Changing a minibinder against mRNA-decapping enzyme subunit 1

The target, mRNA-decapping enzyme subunit 1 from Schizosaccharomyces pombe: MEDENILRNAVNLQVLKFHYPEIESIIDIASHVAVYQFDVGSQKWLKTSIEGTFFLVKDQRARVGYVILNRNSPENLYLFINHPSNVHLVDRYLIHRTENQHVVGLWMFDPNDMSRIFNIVKESLLR

The starting minibinder, 64 residues long: MPKIKIAEREGVRLIFTRYEDGTLKVKLESINSSAIDPDIAEDMLKEYAKEEGVSLKELAKALS

A model of the two together, with the target as the first chain:
């Protein structure tokens, strides 16, 4: 049981590093997340094709970000969170305002993951 | 002379290298640039562990 968890962490990290060699470690995991993007033109949340396991990560430059390994296609998502003011909890969304001022809504199927990940992101970025 | 085994399943390739000093190294790759499903890779590793009598801790170390 404990050895299975050690192996699972090592596998997850090697899969992430295969796609993104700069990733150094996994901070936390949310088992199932669907990604929405806010469309300014229509003023609506539009569901993207990105849905899968969410990994909160730190890279070799100590930058905090997240990867979603997409279950629907080979196209994954990797975004950086640069400042705690760029993330918010609104209703069922963990909202992330990106560097390019796009607004991403992370819908975590387990609502306990939403609050836990939000708090860890804030803690990881506060210096 | 190092001994090499290759396992491939569902877009995942694992390359196991056992060196003469007993060191085991495992390389994880994608076949055809497919997204790698970590659950598939984990299952393949557990099967190797059972077949070869290798501990899961040794496999985790061999991946790093």

The site ran mainly along a helical stretch of the target, from charged Asp3, Glu4 and Arg8 across a hydrophobic face that included Leu7, Val11, Val15 and Phe18. Target Leu69, on a strand, and the loop around Pro74 lay alongside. The binder met this surface with its third strand, the following loop and two helices.

All structures and outcomes here were computed by prediction, and none was measured. Each candidate was made from the best design so far, called the parent, and compared with it.

1. Changing binder Leu28 to Met, Ile36 to Leu, Leu45 to Phe and Leu56 to Asn decreased predicted affinity sharply. Met28 and Leu36 kept the old contacts, and Phe45 reached target Val11 as well as Leu7. Asn56 traded target Glu4 for Leu7, while binder Lys46 lost its salt bridge to target Glu4 and binder Ala60 left target Ile6 and Leu7. The binder's helices may have been unseated, though no single change could be blamed. The parent stayed.

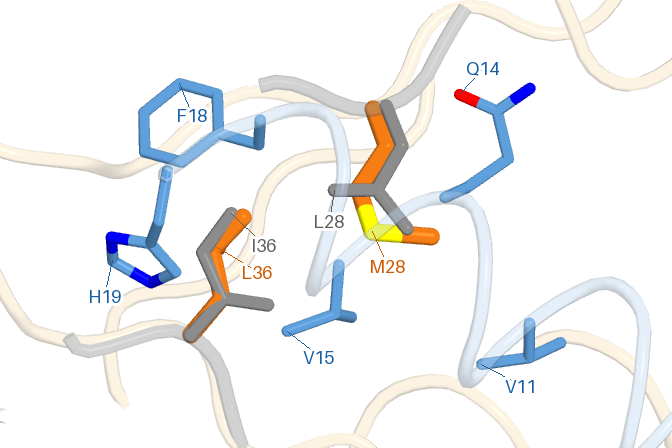
Binder Ile36 to Leu and Leu28 to Met near target Val15 and Phe18, with old side chains gray, new ones orange and target residues blue. Throughout, dashed lines are the polar contacts of just the one model drawn; only those that persist from model to model count as bonds in the text.

2. Binder Ser33 to Gly was expected to help, and this candidate became the parent. The loop serine had no steady target contact, and glycine only grazed target Pro74, so contacts explained little. Glycine allows backbone angles that other residues resist, which may have eased the loop's fit.

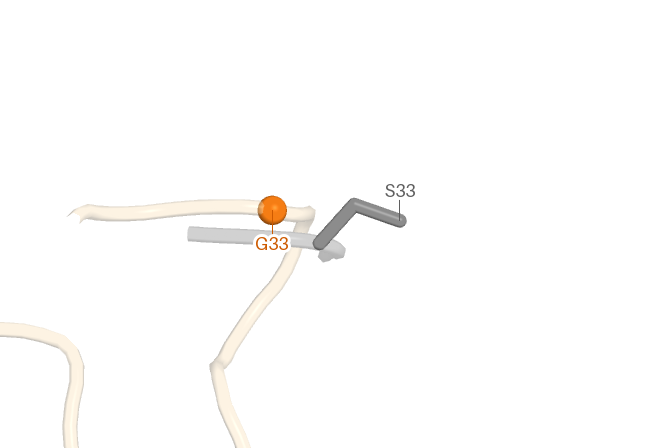
Binder Ser33 to Gly, with no target residue near enough to draw.

3. With binder Pro2 to Ser, predicted affinity held level. Neither residue engaged the target from this terminal loop. New packing elsewhere, binder Ala35 against target Pro74 and binder Lys57 against target Asp3, brought no evident benefit, and the change was dropped.

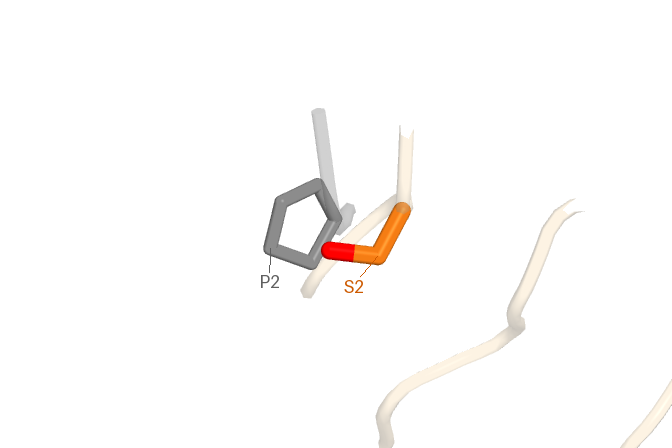
Binder Pro2 to Ser, with no target residue in drawing range.

4. Binder Ser30 to Tyr, Ala35 to Tyr, Pro38 to Ile and Leu63 to Tyr together left predicted affinity about the same. The pose shifted: Tyr35 reached target Thr53 and Phe55, Ile38 added target Asn12, and Tyr63 kept leucine's partners. Tyr30 lost contact, and binder Ile31 replaced Ile36 against target Val15 and Phe18. Gains and losses apparently balanced, and the parent was retained.

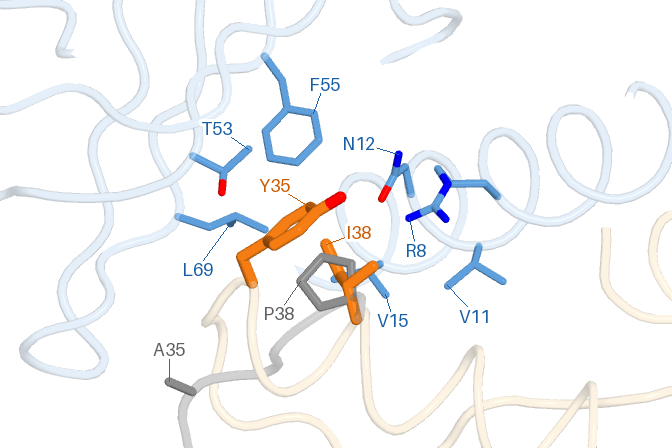
Binder Pro38 to Ile and Ala35 to Tyr, with target Asn12, Val15, Thr53, Phe55 and Leu69.

5. Binder Leu28 to Ile with Lys57 to Arg was expected to make little difference. On the third strand, Ile28 touched target Val11 in addition to Val15. In the second helix, Arg57 formed a salt bridge with target Asp3, which lysine had only brushed. Both looked chemically suitable, but extra contacts do not guarantee a gain, and neither was kept here.

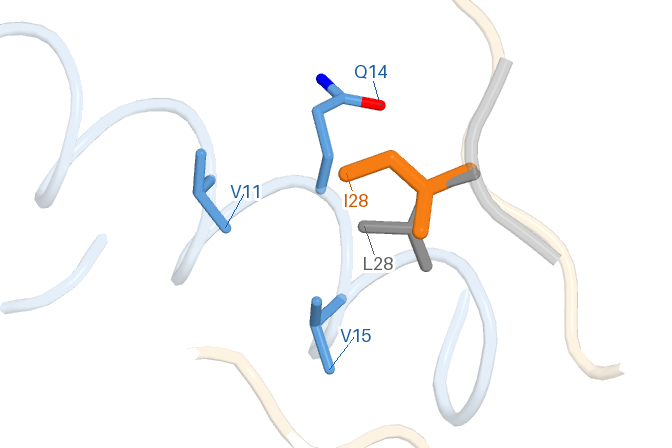
Binder Leu28 to Ile beside target Val11, Gln14 and Val15.

6. Pairing binder Leu28 to Ile with Ala62 to Gly left predicted affinity essentially unchanged. Position 62 made no steady contact either way. Ile28 added packing against target Val11 and Gln14, and both it and binder Val26 made backbone hydrogen bonds to that glutamine. Binder Leu63 lost its packing there, perhaps offsetting them. The parent stood.

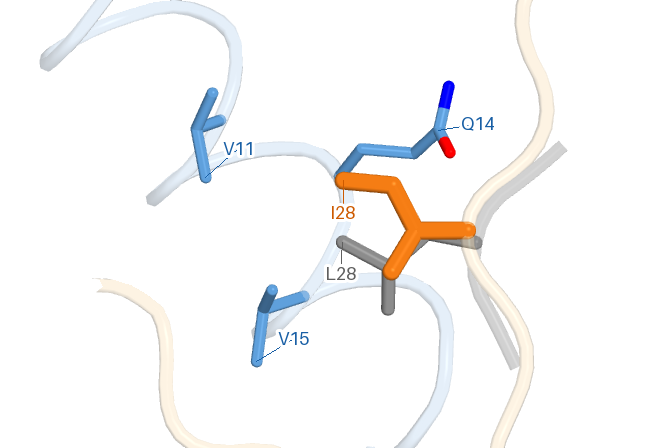
Binder Leu28 to Ile, shown with target Val11, Gln14 and Val15.

7. When binder Pro2 went to Ser, Pro38 to Tyr, Lys46 to Leu and Leu63 to Phe, predicted affinity decreased greatly. The binder could not be placed reliably, so its new contacts were unknown. Leucine could not preserve the salt bridge from Lys46 to target Glu4, and the aromatic rings may have crowded places that Pro38 and Leu63 already filled. The candidate was discarded.

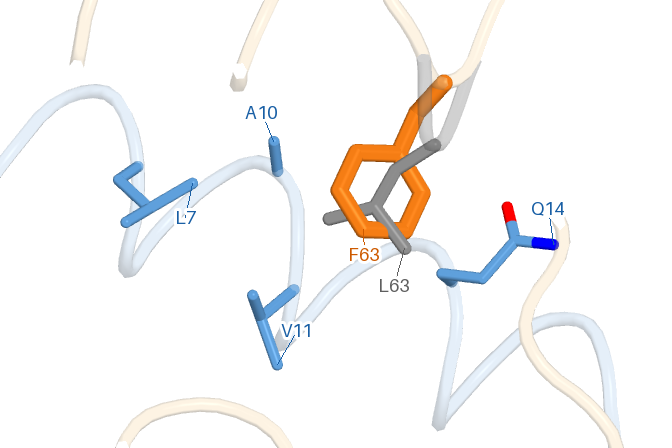
Binder Leu63 to Phe with target Leu7, Ala10, Val11 and Gln14.

8. Binder Leu28 to Phe, Lys46 to Tyr, Leu56 to His and Leu59 to Arg were together expected to hurt badly. No trustworthy pose emerged, and the parent remained. Possible causes included removing the charge that paired with target Glu4, adding bulk at target Val15, and placing arginine near the hydrophobic target Leu7.

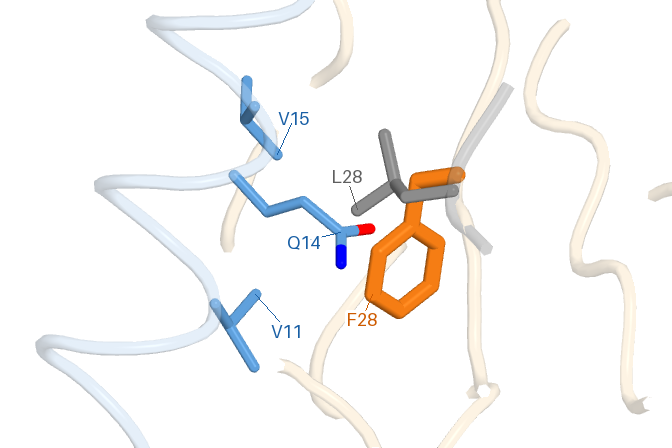
Binder Leu28 to Phe with target Val11, Gln14 and Val15.

9. Changing binder Pro38 to Tyr, Asp43 to Gln, Lys57 to Asn and Ala60 to Phe produced a large decrease in predicted affinity, so none was kept. The pose was uncertain. In the parent, Pro38 rested against target Val15 and Leu69, and Ala60 against target Ile6 and Leu7. Either spot may have lacked room for an aromatic ring.

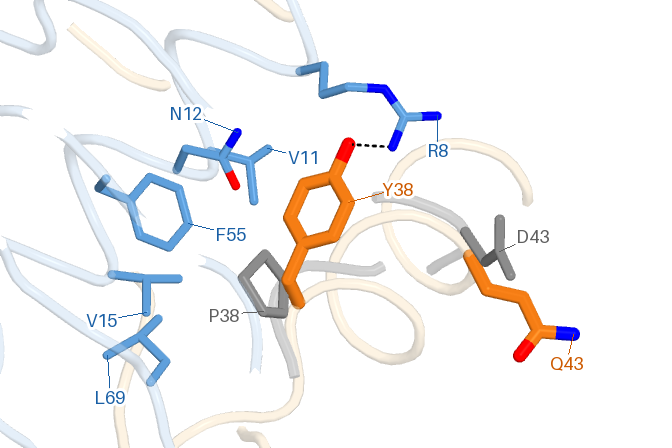
Binder Pro38 to Tyr and Asp43 to Gln, with target Arg8, Asn12, Val15 and Leu69.

10. With binder Ile15 to Thr, Ser34 to Lys, Ala35 to Thr and Lys57 to Arg, predicted affinity increased slightly, and all four entered the parent. Where alanine had skimmed the target loop, Thr35 hydrogen-bonded to target Asn76 and the backbone of Pro74. Arg57 formed a salt bridge with target Asp3. Thr15 made no steady contact, while Lys34 brushed target His19, to which binder Ile36 gained a backbone hydrogen bond. Since Arg57 had brought no gain in candidate 5, threonine's hydroxyl was a plausible contributor, though it was not tested alone.

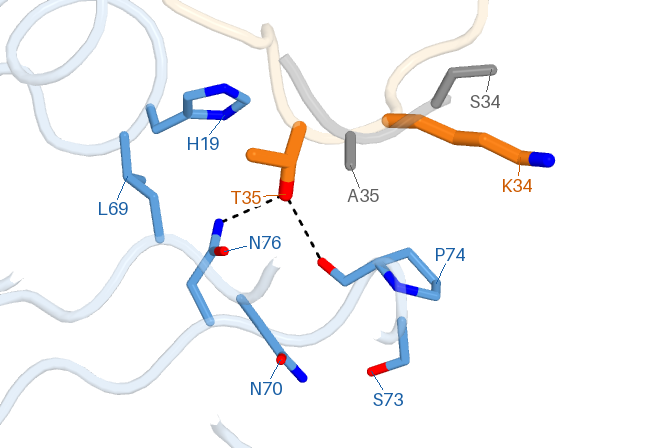
Binder Ala35 to Thr and Ser34 to Lys, with target His19, Pro74 and Asn76.

11. Binder Ala7 to Val with Leu28 to Ile was expected neither to help nor to hurt. Position 7, on the first strand, stayed out of contact, and Ile28 again added target Val11. Binder Leu63 gained a backbone hydrogen bond to target Gln14, but binder Glu42 came near the like charge of target Glu4. The parent was unchanged.

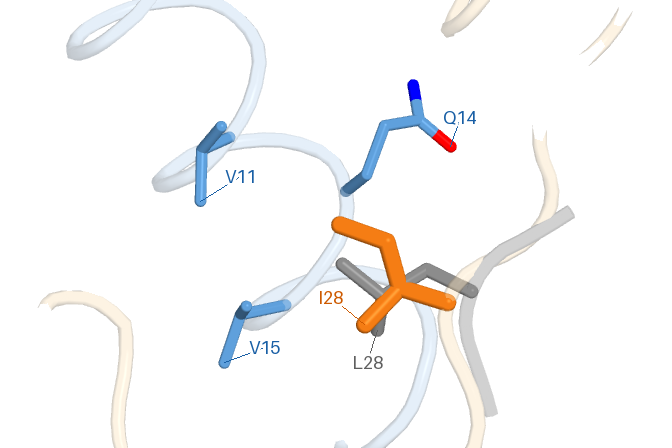
Binder Leu28 to Ile next to target Val11, Gln14 and Val15.

12. Binder Thr35 to Ile and Leu59 to Asn decreased predicted affinity and were not adopted. Ile35 lay against target Ser73, Glu75 and Asn76 but had no hydroxyl to make threonine's hydrogen bonds. Asn59, like leucine, scarcely reached target Leu7. Binder Lys46 also lost its salt bridge to target Glu4, so either polar loss could have mattered.

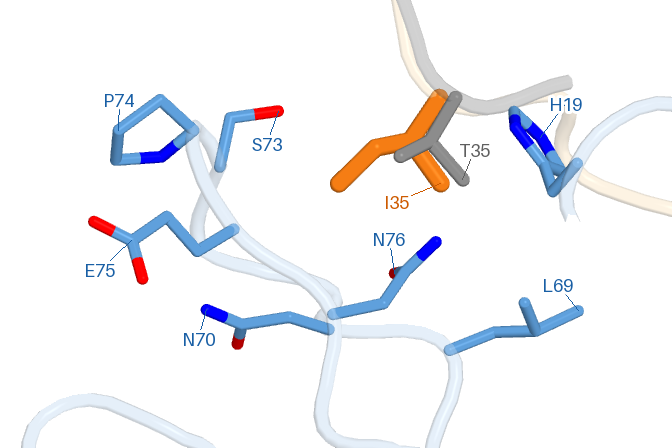
Binder Thr35 to Ile with target Ser73, Pro74, Glu75 and Asn76.

13. After binder Leu59 to His, predicted affinity was much the same, and the parent stayed. Both side chains only grazed target Leu7 from the second helix. This tolerance of a more polar residue suggested, without proving it, that position 35 had mattered more in candidate 12.

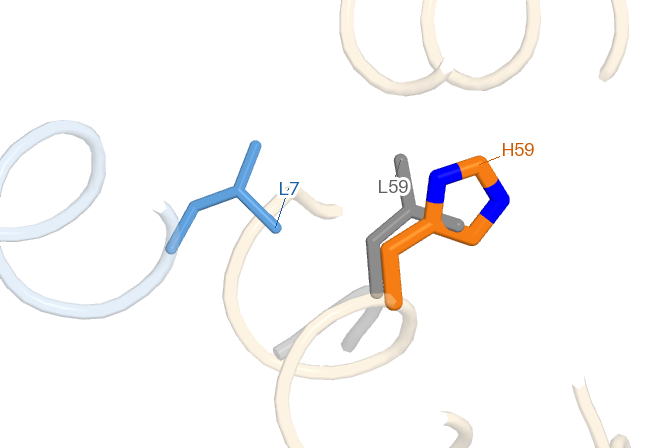
Binder Leu59 to His beside target Leu7.

14. Binder Leu28 to Ile with Leu45 to Ala increased predicted affinity, giving a new parent. Ile28 extended from target Val15 to Val11 and Gln14, with the backbone hydrogen bonds seen in candidate 6. In the first helix, Ala45 gave up leucine's contact with target Leu7, against which binder Lys46 and Leu59 now settled. Earlier candidates with Ile28 had been neutral, so the smaller residue at 45, alone or with Ile28, may have let the helices fit more closely.

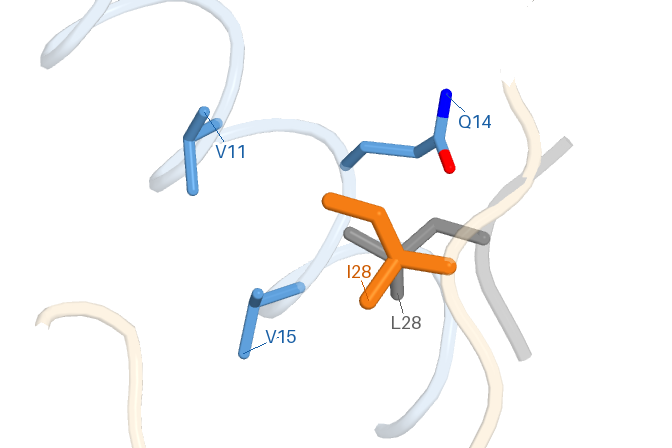
Binder Leu28 to Ile among target Val11, Gln14 and Val15.

15. Binder Ile28 to Phe, Ser30 to Phe, Pro38 to Leu and Ala41 to Met were expected to hurt severely, and the parent was kept. All four enlarged side chains that had faced target Val11, Val15 or Phe18. Overcrowding was a reasonable inference, but there was no reliable pose to confirm it.

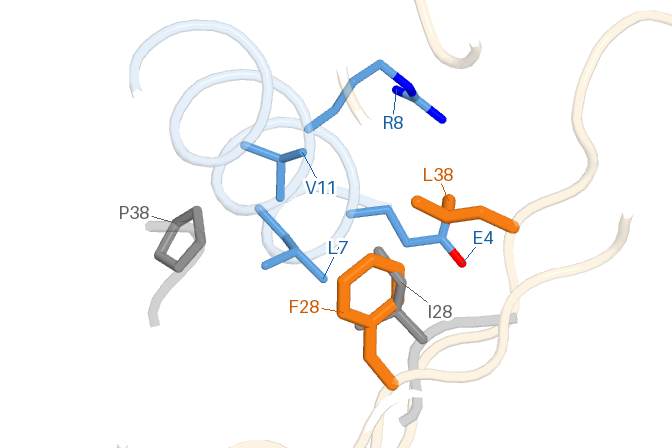
Binder Ile28 to Phe and Pro38 to Leu, with the old binder laid onto the new pose near target Glu4, Leu7, Arg8 and Val11.

Candidate 14 was the best overall, with predicted affinity far above the start. It carried Ile15 to Thr, Leu28 to Ile, Ser33 to Gly, Ser34 to Lys, Ala35 to Thr, Leu45 to Ala and Lys57 to Arg, and its interface was confidently modelled.

Its sequence: MPKIKIAEREGVRLTFTRYEDGTLKVKIESINGKTIDPDIAEDMAKEYAKEEGVSLRELAKALS

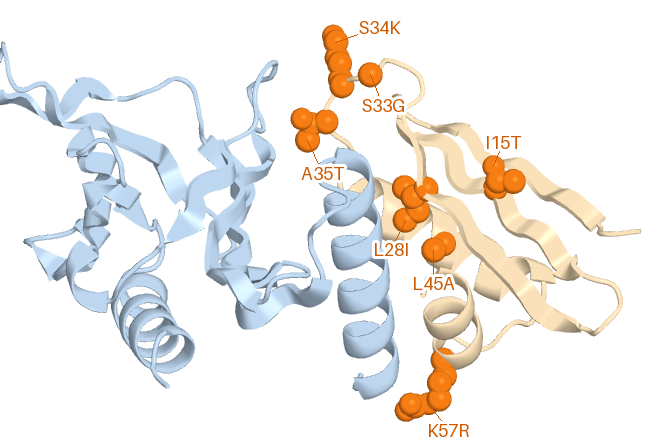
The final complex, with the target pale blue, the binder pale orange and side chains differing from the start as orange spheres.

Against the target's hydrophobic face, the predictions favored modest aliphatic side chains: binder Ile28, Ile36 and Pro38 around target Val15, binder Ala60 on target Ile6 and Leu7, and binder Leu63 on target Ala10 and Val11. They also favored a small residue at binder position 45 alongside Ile28, and glycine at 33.

Around that core, the favored design matched charges, pairing binder Glu42, Lys46 and Arg57 with target Arg8, Glu4 and Asp3, respectively. Binder Thr35 offered a hydrogen bond to target Asn76, and backbone hydrogen bonds engaged target Gln14 and His19.

The predictions argued against losing the salt bridge to target Glu4, since every candidate that lost it fared worse, and against enlarging several core side chains at once, which was neutral at best. Both cautions came from combined changes, so neither could be pinned on one residue.